Engineer: The target is the bacterial XisI protein, with this sequence: MPNVVICNTSPLQYLYQLGYLELLLHFYQQVRIAPAVIRELLAHHAQRYPVCDGMEIQELYDTEHDHYQVLLLGWEDLHRVYQCLLHIDVKDGKIRIQEDRTESGVANELVALGVPKYDIVLAFHAPYKRPYTGFAAESS

The starting nanobody, numbered sequentially along its chain, is: QVQLVESGGALVQPGGSLRLSCAASGFTISDFPLRWYRQAPGKEREWVAGMIKDGSLTSYEDSVKGRFTISRDDARNTVYLQMNSLKPEDTAVYYCNVFDDKEYWGQGTQVTVSS

Computed backbone of the complex, before any changes:
């Protein structure tokens, strides 16, 4: 049933307005605050990743669509290196970790930095595995 | 046996400072991300500050940013929360937290900011 909020408020209508405000604050956190934490964490890992001659790290931050990546690229002898080290999306109020090649695991670091555990999806796991991770079990 | 013990909570006047300690035993704190939470009467427990595993990146809840500082002493296996410019709104029980496969919590330490 759609909740219709009326400007003139009784105590019950005020509670409905607060419910909408909670939803807006959660969305605001995911749209405005979480991207900043994600970018800071990804930049931290990019700066600390050891890079040999012939290699480079690229940070690709699409703030318009909330796609945040760290890539390793270059050449190792005669072999092309093109590898996503970290890929995090913000979508539908969730933080989706699409790729994480760090030893420490960025999901736990995001939680330490204030991202709620239930807002994180380990998207590099198939949906049926996600209930066993301790993070959000959102499918797809 | 894994244990976290918070201490340093006290009654303090507005504008005052406190340093909370969380002594860990049964594990090494530098192996885990570290967090402080607080719970005011009648409210849910809320995240206050956190530190990633290598200690080089920290984050703070907006209302405490610039006033609180999380730190650790690896030799003493202890995490700290330095709280400056305390306000009545900071009154709560403060908990340290370590997250791995399981979450570990201390018993909490009471901070009261009152004239």
């Amino acid at each position: 049933m759609p909740n219709v909020v009326i400007c003139n408020t009784s105590p019950l209508q005020y509670l409905y307005q607060l419910g909408y405000l909670e939803l807006l604050l959660h969305f605001y956190q995911q749209v405005r605050i979480a991207p900043a934490v994600i970018r800071e964490l990804l930049a931290h890992h990019a700066q600390r990743y050891p890079v040999c001659d012939g290699m480079e790290i690229q940070e690709l931050y699409d703030t318009e669509h909330d796609h945040y990546q760290v890539l390793l690229l270059g050449w190792e002898d005669l072999h092309r290196v093109y590898q996503c080290l970290l890929h995090i999306d913000v979508k539908d109020g969730k933080i989706r970790i699409q790729e994480d090649r760090t030893e420490s695991g960025v999901a736990n670091e995001l939680v330490a930095l204030g991202v709620p555990k239930y807002d994180i999806v380990l998207a590099f796991h198939a949906p049926y595995k996600r209930p066993y991770t301790g993070f959000a079990a959102e499918s797809s | 046996q894994v244990q976290l013990v918070e201490s340093g909570g006290a009654l303090v006047q507005p504008g005052g400072s406190l340093r909370l300690s969380c002594a860990a035993s049964g594990f090494t704190i530098s192996d885990f991300p570290l967090r402080w939470y607080r719970q005011a009467p009648g409210k849910e427990r809320e995240w206050v500050a956190g530190m990633i595993k290598d200690g080089s990146l920290t984050s703070y809840e907006d209302s405490v940013k610039g006033r609180f500082t999380i730190s650790r002493d690896d030799a003493r296996n202890t995490v700290y929360l330095q709280m400056n410019s305390l306000k009545p709104e900071d009154t709560a029980v403060y908990y340290c937290n370590v997250f791995d496969d399981k979450e570990y919590w201390g018993q909490g330490t009471q901070v009261t900011v009152s004239s």

Analyst: All structures and outcomes here come from computation, and none has been measured experimentally.

Engineer: The first round pairs Pro33→Glu in the binder's CDR1 with Ser59→Phe in CDR2. Pro33 rests against target Asn108, while Ser59 touches target Leu113 and hydrogen-bonds to its backbone. What happens?

Analyst: Predicted binding is greatly reduced, and no reliable pose emerges. Phenylalanine lacks serine's hydroxyl, and glutamate brings negative charge near target Glu109, so either could be responsible. The starting design remains the running best.

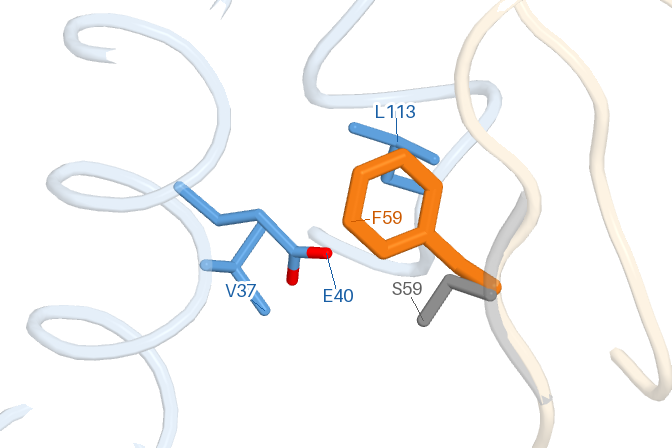
Ser59→Phe is overlaid on the earlier pose near Val37, Glu40 and Leu113, with the old side chain gray, the new one orange and target residues blue. In every panel, a dashed line is a polar contact in that particular model; some don't hold up in repeat predictions, and the text doesn't count them.

Engineer: What about Gly50→Lys with Ile52→Leu, both in CDR2? Gly50 grazes target Ala112 and Leu113, and Ile52 sits against target His44, Glu109 and Leu113.

Analyst: Predicted affinity is far lower, with no dependable placement of the binder. Lysine may not fit where glycine lies close to the target helix, though leucine's different branching could also matter. Neither edit is kept.

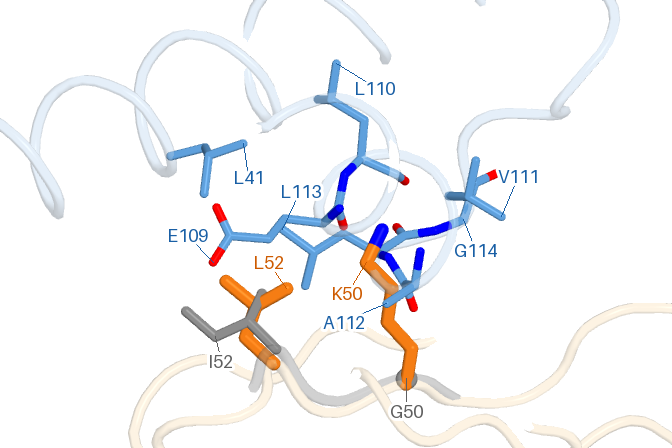
Ile52→Leu and Gly50→Lys are overlaid on the earlier pose near target Leu41, Glu109, Ala112 and Leu113.

Engineer: Next come Leu57→Ser in CDR2 and Phe99→Leu in CDR3. Leu57 contacts target Glu40, Leu41 and Leu113, and Phe99 contacts target Asn108 and Lys117.

Analyst: The modelled interface deteriorates sharply, leaving the pose uncertain, and both edits are dropped. Serine would give up nonpolar contact with two target leucines, a plausible cost, but this round cannot separate the edits.

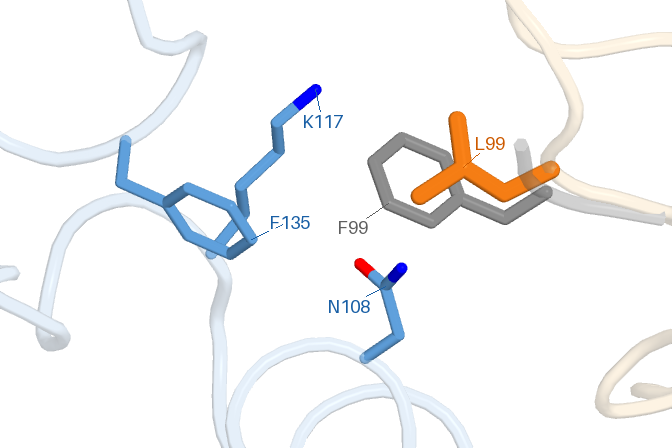
Phe99→Leu is overlaid on the earlier pose beside target Asn108, Lys117 and Phe135.

Engineer: How do Arg35→Lys in CDR1 and Asp54→Gly in CDR2 fare? Arg35 lies against target Val111 and Ala112, and Asp54 hydrogen-bonds to target His44.

Analyst: The pair is inferior by the score and is set aside. With no trustworthy pose, there are no contacts to explain why. Lysine keeps the positive charge, while glycine removes a side chain and may loosen the loop.

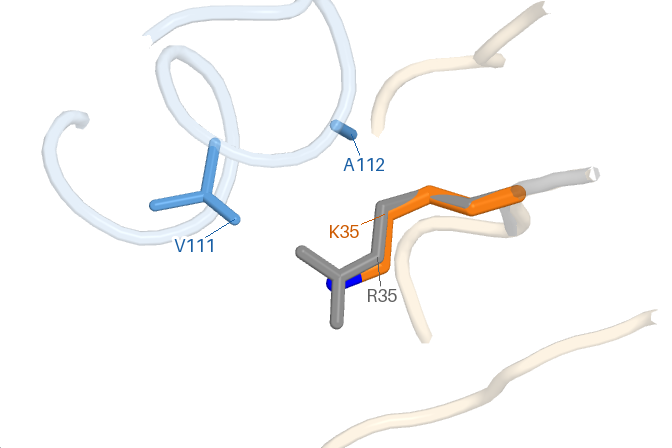
Arg35→Lys is overlaid on the earlier pose next to target Val111 and Ala112.

Engineer: Suppose Pro33→His accompanies Phe99→Leu. Both original residues touch target Asn108, and Phe99 also reaches target Lys117.

Analyst: Predicted binding is improved, making this the running best. His33 spans target Asn108, Glu109 and Ala112. Leu99 keeps Asn108 and trades Lys117 for Val111, and binder Asp100 gains a backbone hydrogen bond to Asn108. A closer fit along this helix probably helps, although neither edit earns the credit alone. Leu99's acceptability here also points to Leu57→Ser as the earlier problem.

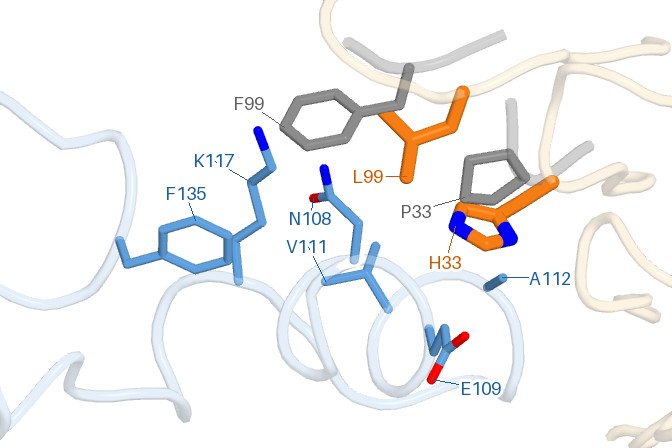
Pro33→His and Phe99→Leu are shown with target Asn108, Glu109, Val111, Ala112 and Lys117.

Engineer: On that background, what do Arg35→Leu and Leu57→Asn do? Arg35 now touches target Ala112, and Leu57 meets target Glu40, Leu41, His44 and Leu113.

Analyst: Predicted affinity decreases steeply, and the binder has no convincing pose, so both are discarded. This is another polar replacement for Leu57 at a partly hydrophobic patch, though the edit at 35 may contribute.

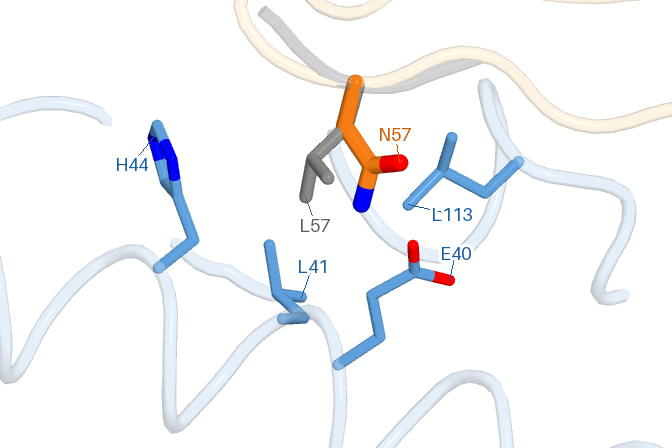
Leu57→Asn is overlaid on the earlier pose among target Glu40, Leu41, His44 and Leu113.

Engineer: And Ile52→Lys alone? The isoleucine nestles against target His44, Glu109 and Leu113.

Analyst: Predicted binding is heavily reduced, and the pose cannot be trusted. Lysine might seem a natural partner for Glu109, but the site probably needs a compact nonpolar side chain against Leu113 more than an opposite charge. Ile52 stays.

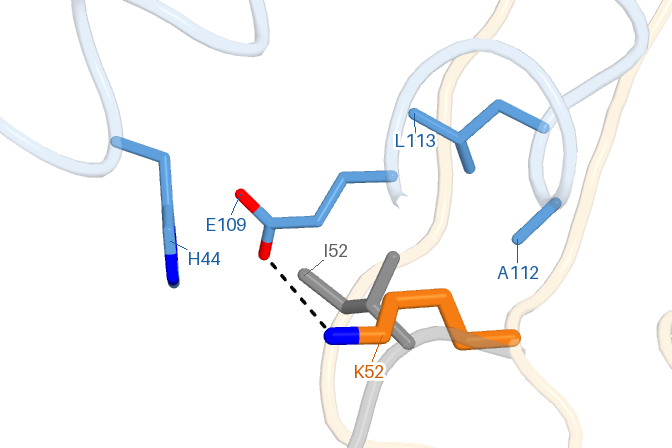
Ile52→Lys is shown with target His44, Glu109, Ala112 and Leu113.

Engineer: Then consider Ile52→Asp with Asp54→Asn. Ile52 has those same neighbours, and Asp54 has its hydrogen bond to target His44.

Analyst: This variant is far inferior by the score, again without a settled pose, and is not kept. Aspartate would put negative charge beside target Glu109 and remove hydrophobic contact. That makes it the likelier cause, but the milder edit at 54 is not isolated.

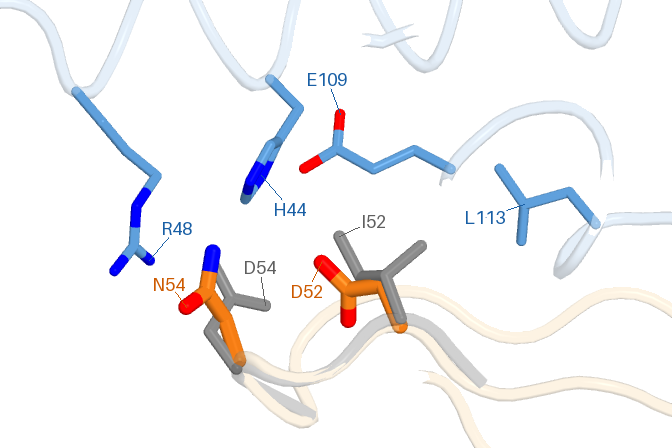
Ile52→Asp and Asp54→Asn are overlaid on the earlier pose near target His44, Arg48, Glu109 and Leu113.

Engineer: What does Gly50→Arg do by itself, where glycine only brushes target Ala112 and Leu113?

Analyst: Predicted affinity falls a long way, and no credible complex forms in the model. Glycine's light contact need not mean spare room: having no side chain probably lets the target helix come close. Gly50 is retained.

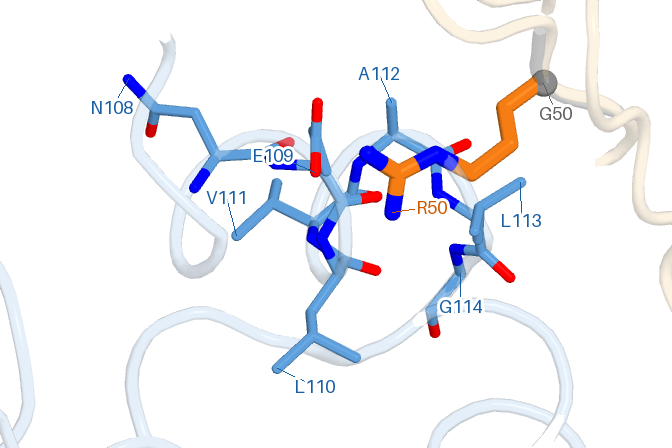
Gly50→Arg is overlaid on the earlier pose beside target residues Asn108 through Gly114.

Engineer: Next is Asp54→Arg, replacing a residue that hydrogen-bonds to target His44. How does it compare?

Analyst: Predicted affinity is higher, and Arg54 joins the running best. It makes no consistent target contact in this model, and binder Ser56 also loses its hydrogen bond to His44. The contacts don't explain the gain, though they suggest those bonds are dispensable.

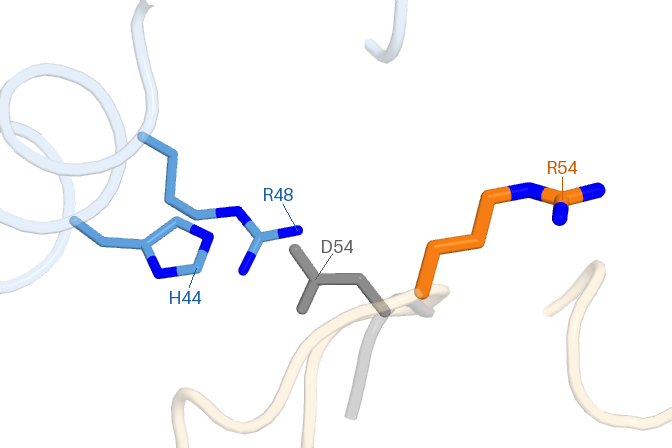
Asp54→Arg is shown near target His44 and Arg48.

Engineer: How about His33→Leu with Leu99→Met? His33 touches target Asn108, Glu109 and Ala112, while Leu99 currently rests on target Val111.

Analyst: The modelled interface deteriorates, so His33 and Leu99 stay. Leu33 has the same neighbours as histidine, and Met99 reaches target Asn108 as well as Val111. Histidine's polar ring may suit Asn108 and Glu109 better, or methionine's flexibility may carry a cost; the contacts don't settle it.

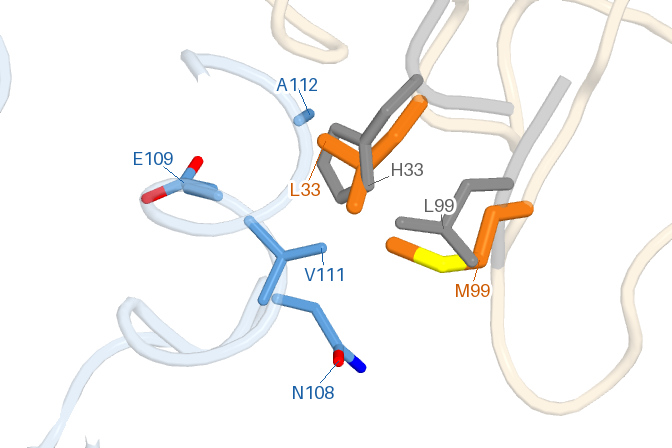
His33→Leu and Leu99→Met are shown with target Asn108, Glu109, Val111 and Ala112.

Engineer: What follows from Arg35→Ser, given that the arginine leans on target Ala112?

Analyst: Predicted affinity increases, and this becomes the running best. Ser35 hydrogen-bonds to the backbone of target Ala112. A short hydroxyl side chain seems well placed to meet that backbone. Lysine and leucine could not supply the same short polar contact, although both appeared only alongside other edits.

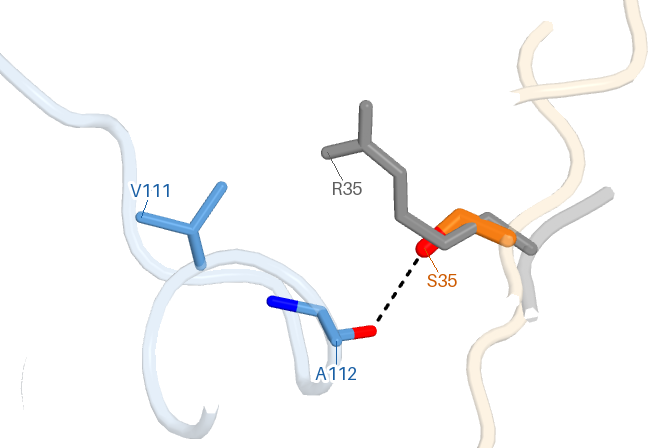
Arg35→Ser is shown beside target Val111 and Ala112.

Engineer: In CDR3, Asp100 hydrogen-bonds through its backbone to target Asn108. What does Asp100→Pro do?

Analyst: Predicted binding is reduced, so Asp100 remains. Pro100 makes only glancing contact with Asn108, and the hydrogen bond is gone, although binder Leu99 gains contact with target Ala112. Proline lacks a backbone NH and restricts the chain, so the loop may no longer present its backbone suitably.

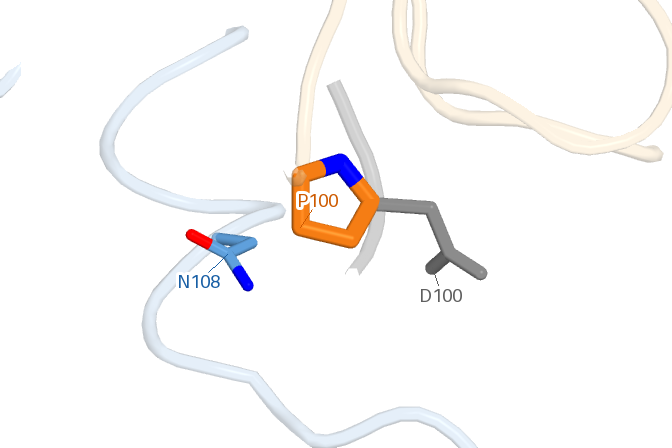
Asp100→Pro is shown next to target Asn108.

Engineer: Now take Gly50→Leu with Ser59→Phe. Gly50 skims target Ala112 and Leu113, and Ser59 hydrogen-bonds to the backbone of that leucine.

Analyst: Predicted affinity is much lower, no pose is reliable, and neither edit survives. Leucine is uncharged, so crowding could be the common problem at 50. However, Phe59 also adds bulk and removes a hydroxyl, which prevents assigning the loss.

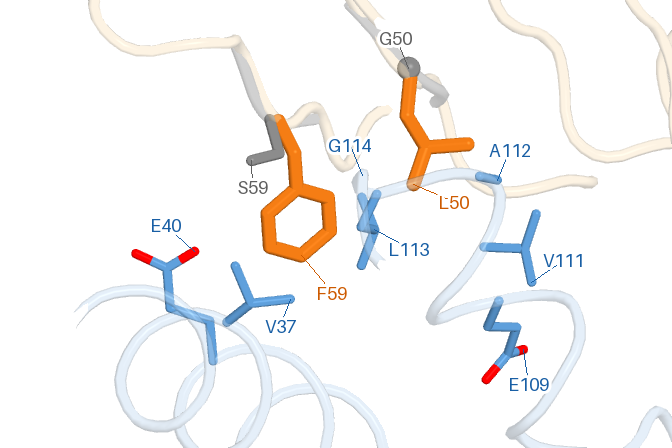
Ser59→Phe and Gly50→Leu are overlaid on the earlier pose near target Val37, Glu40, Ala112 and Leu113.

Engineer: What about Leu57→Asn on its own? Leu57 still bridges target Glu40, Leu41, His44 and Leu113.

Analyst: The modelled interface deteriorates severely, and Leu57 stays. Asn57 merely grazes target His44, and the binder shifts. Its Ser35 loses the hydrogen bond to target Ala112, and its Ile52 loses contact with His44. Binder Lys53 now touches target Ser104, and binder Glu103 forms a salt bridge with target Lys117, but these do not compensate. Leucine's hydrophobic contact seems to anchor the whole pose.

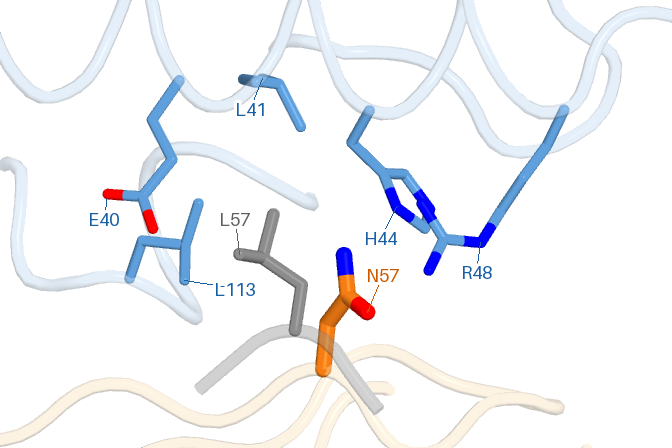
Leu57→Asn is shown with target Glu40, Leu41, His44, Arg48 and Leu113.

Engineer: How do His33→Phe and Gly50→His fare? His33 lies along target Asn108, Glu109 and Ala112, and Gly50 lightly touches target Ala112 and Leu113.

Analyst: Predicted binding is drastically reduced, with the binder's position unresolved, so both are dropped. Every larger residue tried at 50 has accompanied a large loss, consistent with a lack of space. Phe33's own effect is unknown.

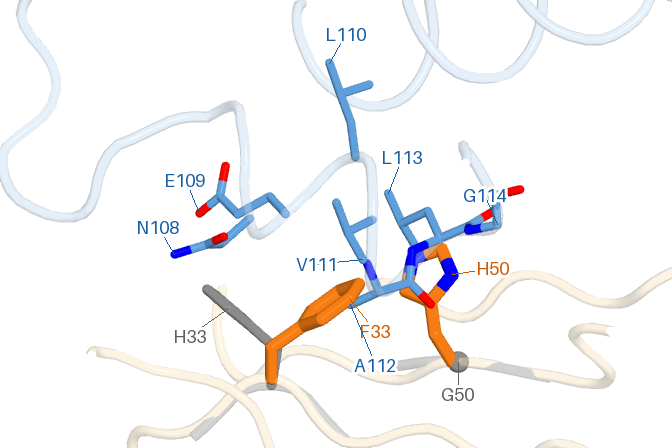
His33→Phe and Gly50→His are overlaid on the earlier pose beside target residues Asn108 through Gly114.

Engineer: And Thr58→Val in CDR2, where threonine has only marginal contact with target Leu113?

Analyst: Predicted binding is essentially unchanged. Valine has a similar shape and just as little contact, so threonine's hydroxyl probably contributes little to this interface. The running best keeps Thr58.

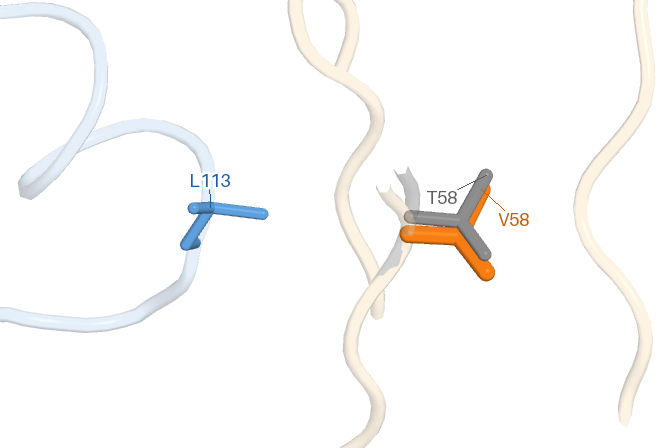
Thr58→Val is shown beside target Leu113.

Engineer: What happens with Asp100→Thr, at the residue whose backbone hydrogen-bonds to target Asn108?

Analyst: Predicted affinity decreases, and the edit is not kept. Thr100 loses the bond and scarcely meets Asn108. Threonine has a backbone NH, so its absence in proline cannot explain both results. Aspartate may favor a loop shape that brings the backbone into position.

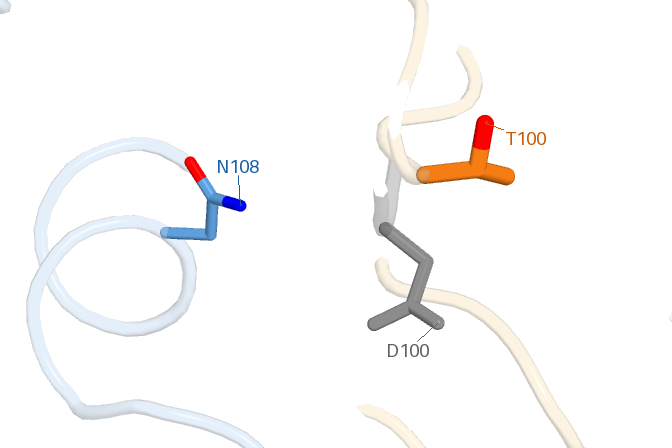
Asp100→Thr is shown next to target Asn108.

Engineer: Which design is best overall?

Analyst: The one carrying Pro33→His, Arg35→Ser, Asp54→Arg and Phe99→Leu. It is far superior to the start by the score, though its predicted interface has only moderate confidence. In this model, Arg54 also hydrogen-bonds through its backbone to target Arg48.

Its sequence is: QVQLVESGGALVQPGGSLRLSCAASGFTISDFHLSWYRQAPGKEREWVAGMIKRGSLTSYEDSVKGRFTISRDDARNTVYLQMNSLKPEDTAVYYCNVLDDKEYWGQGTQVTVSS

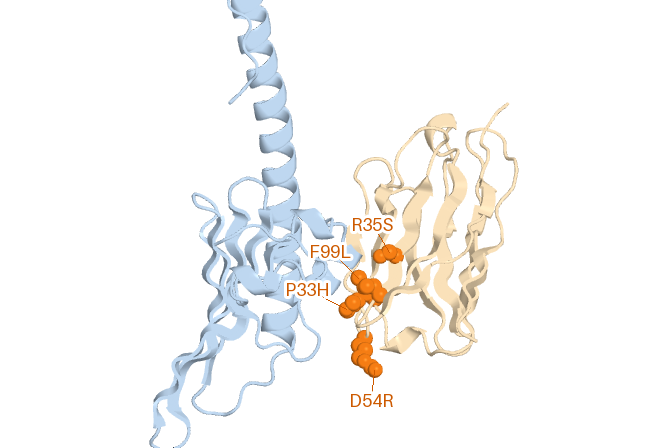
The whole final complex is shown with the target pale blue, the binder pale orange and side chains that differ from the start as orange spheres.

Engineer: So what does this target want from a binder?

Analyst: The predictions favor a close fit to the helix from target Asn108 to Leu113, with hydrophobic contact extending to target Leu41 and His44. Binder Ile52 and Leu57 supply that contact, and Gly50 appears to leave the necessary room.

Target backbone atoms provide the polar anchors. Binder Ser35 and framework Trp47 hydrogen-bond to Ala112, and binder Ser59 to Leu113, though Trp47 is never varied and Ser59 never alone. Near target Asn108 and Val111, the favored combination is polar His33, nonpolar Leu99 and Asp100 with its backbone bond. Arginine is preferred to aspartate at binder position 54 for unclear reasons, and 58 tolerates valine.

The predictions argue against bulk at 50, charge at 52, small polar residues at 57, and proline or threonine at 100.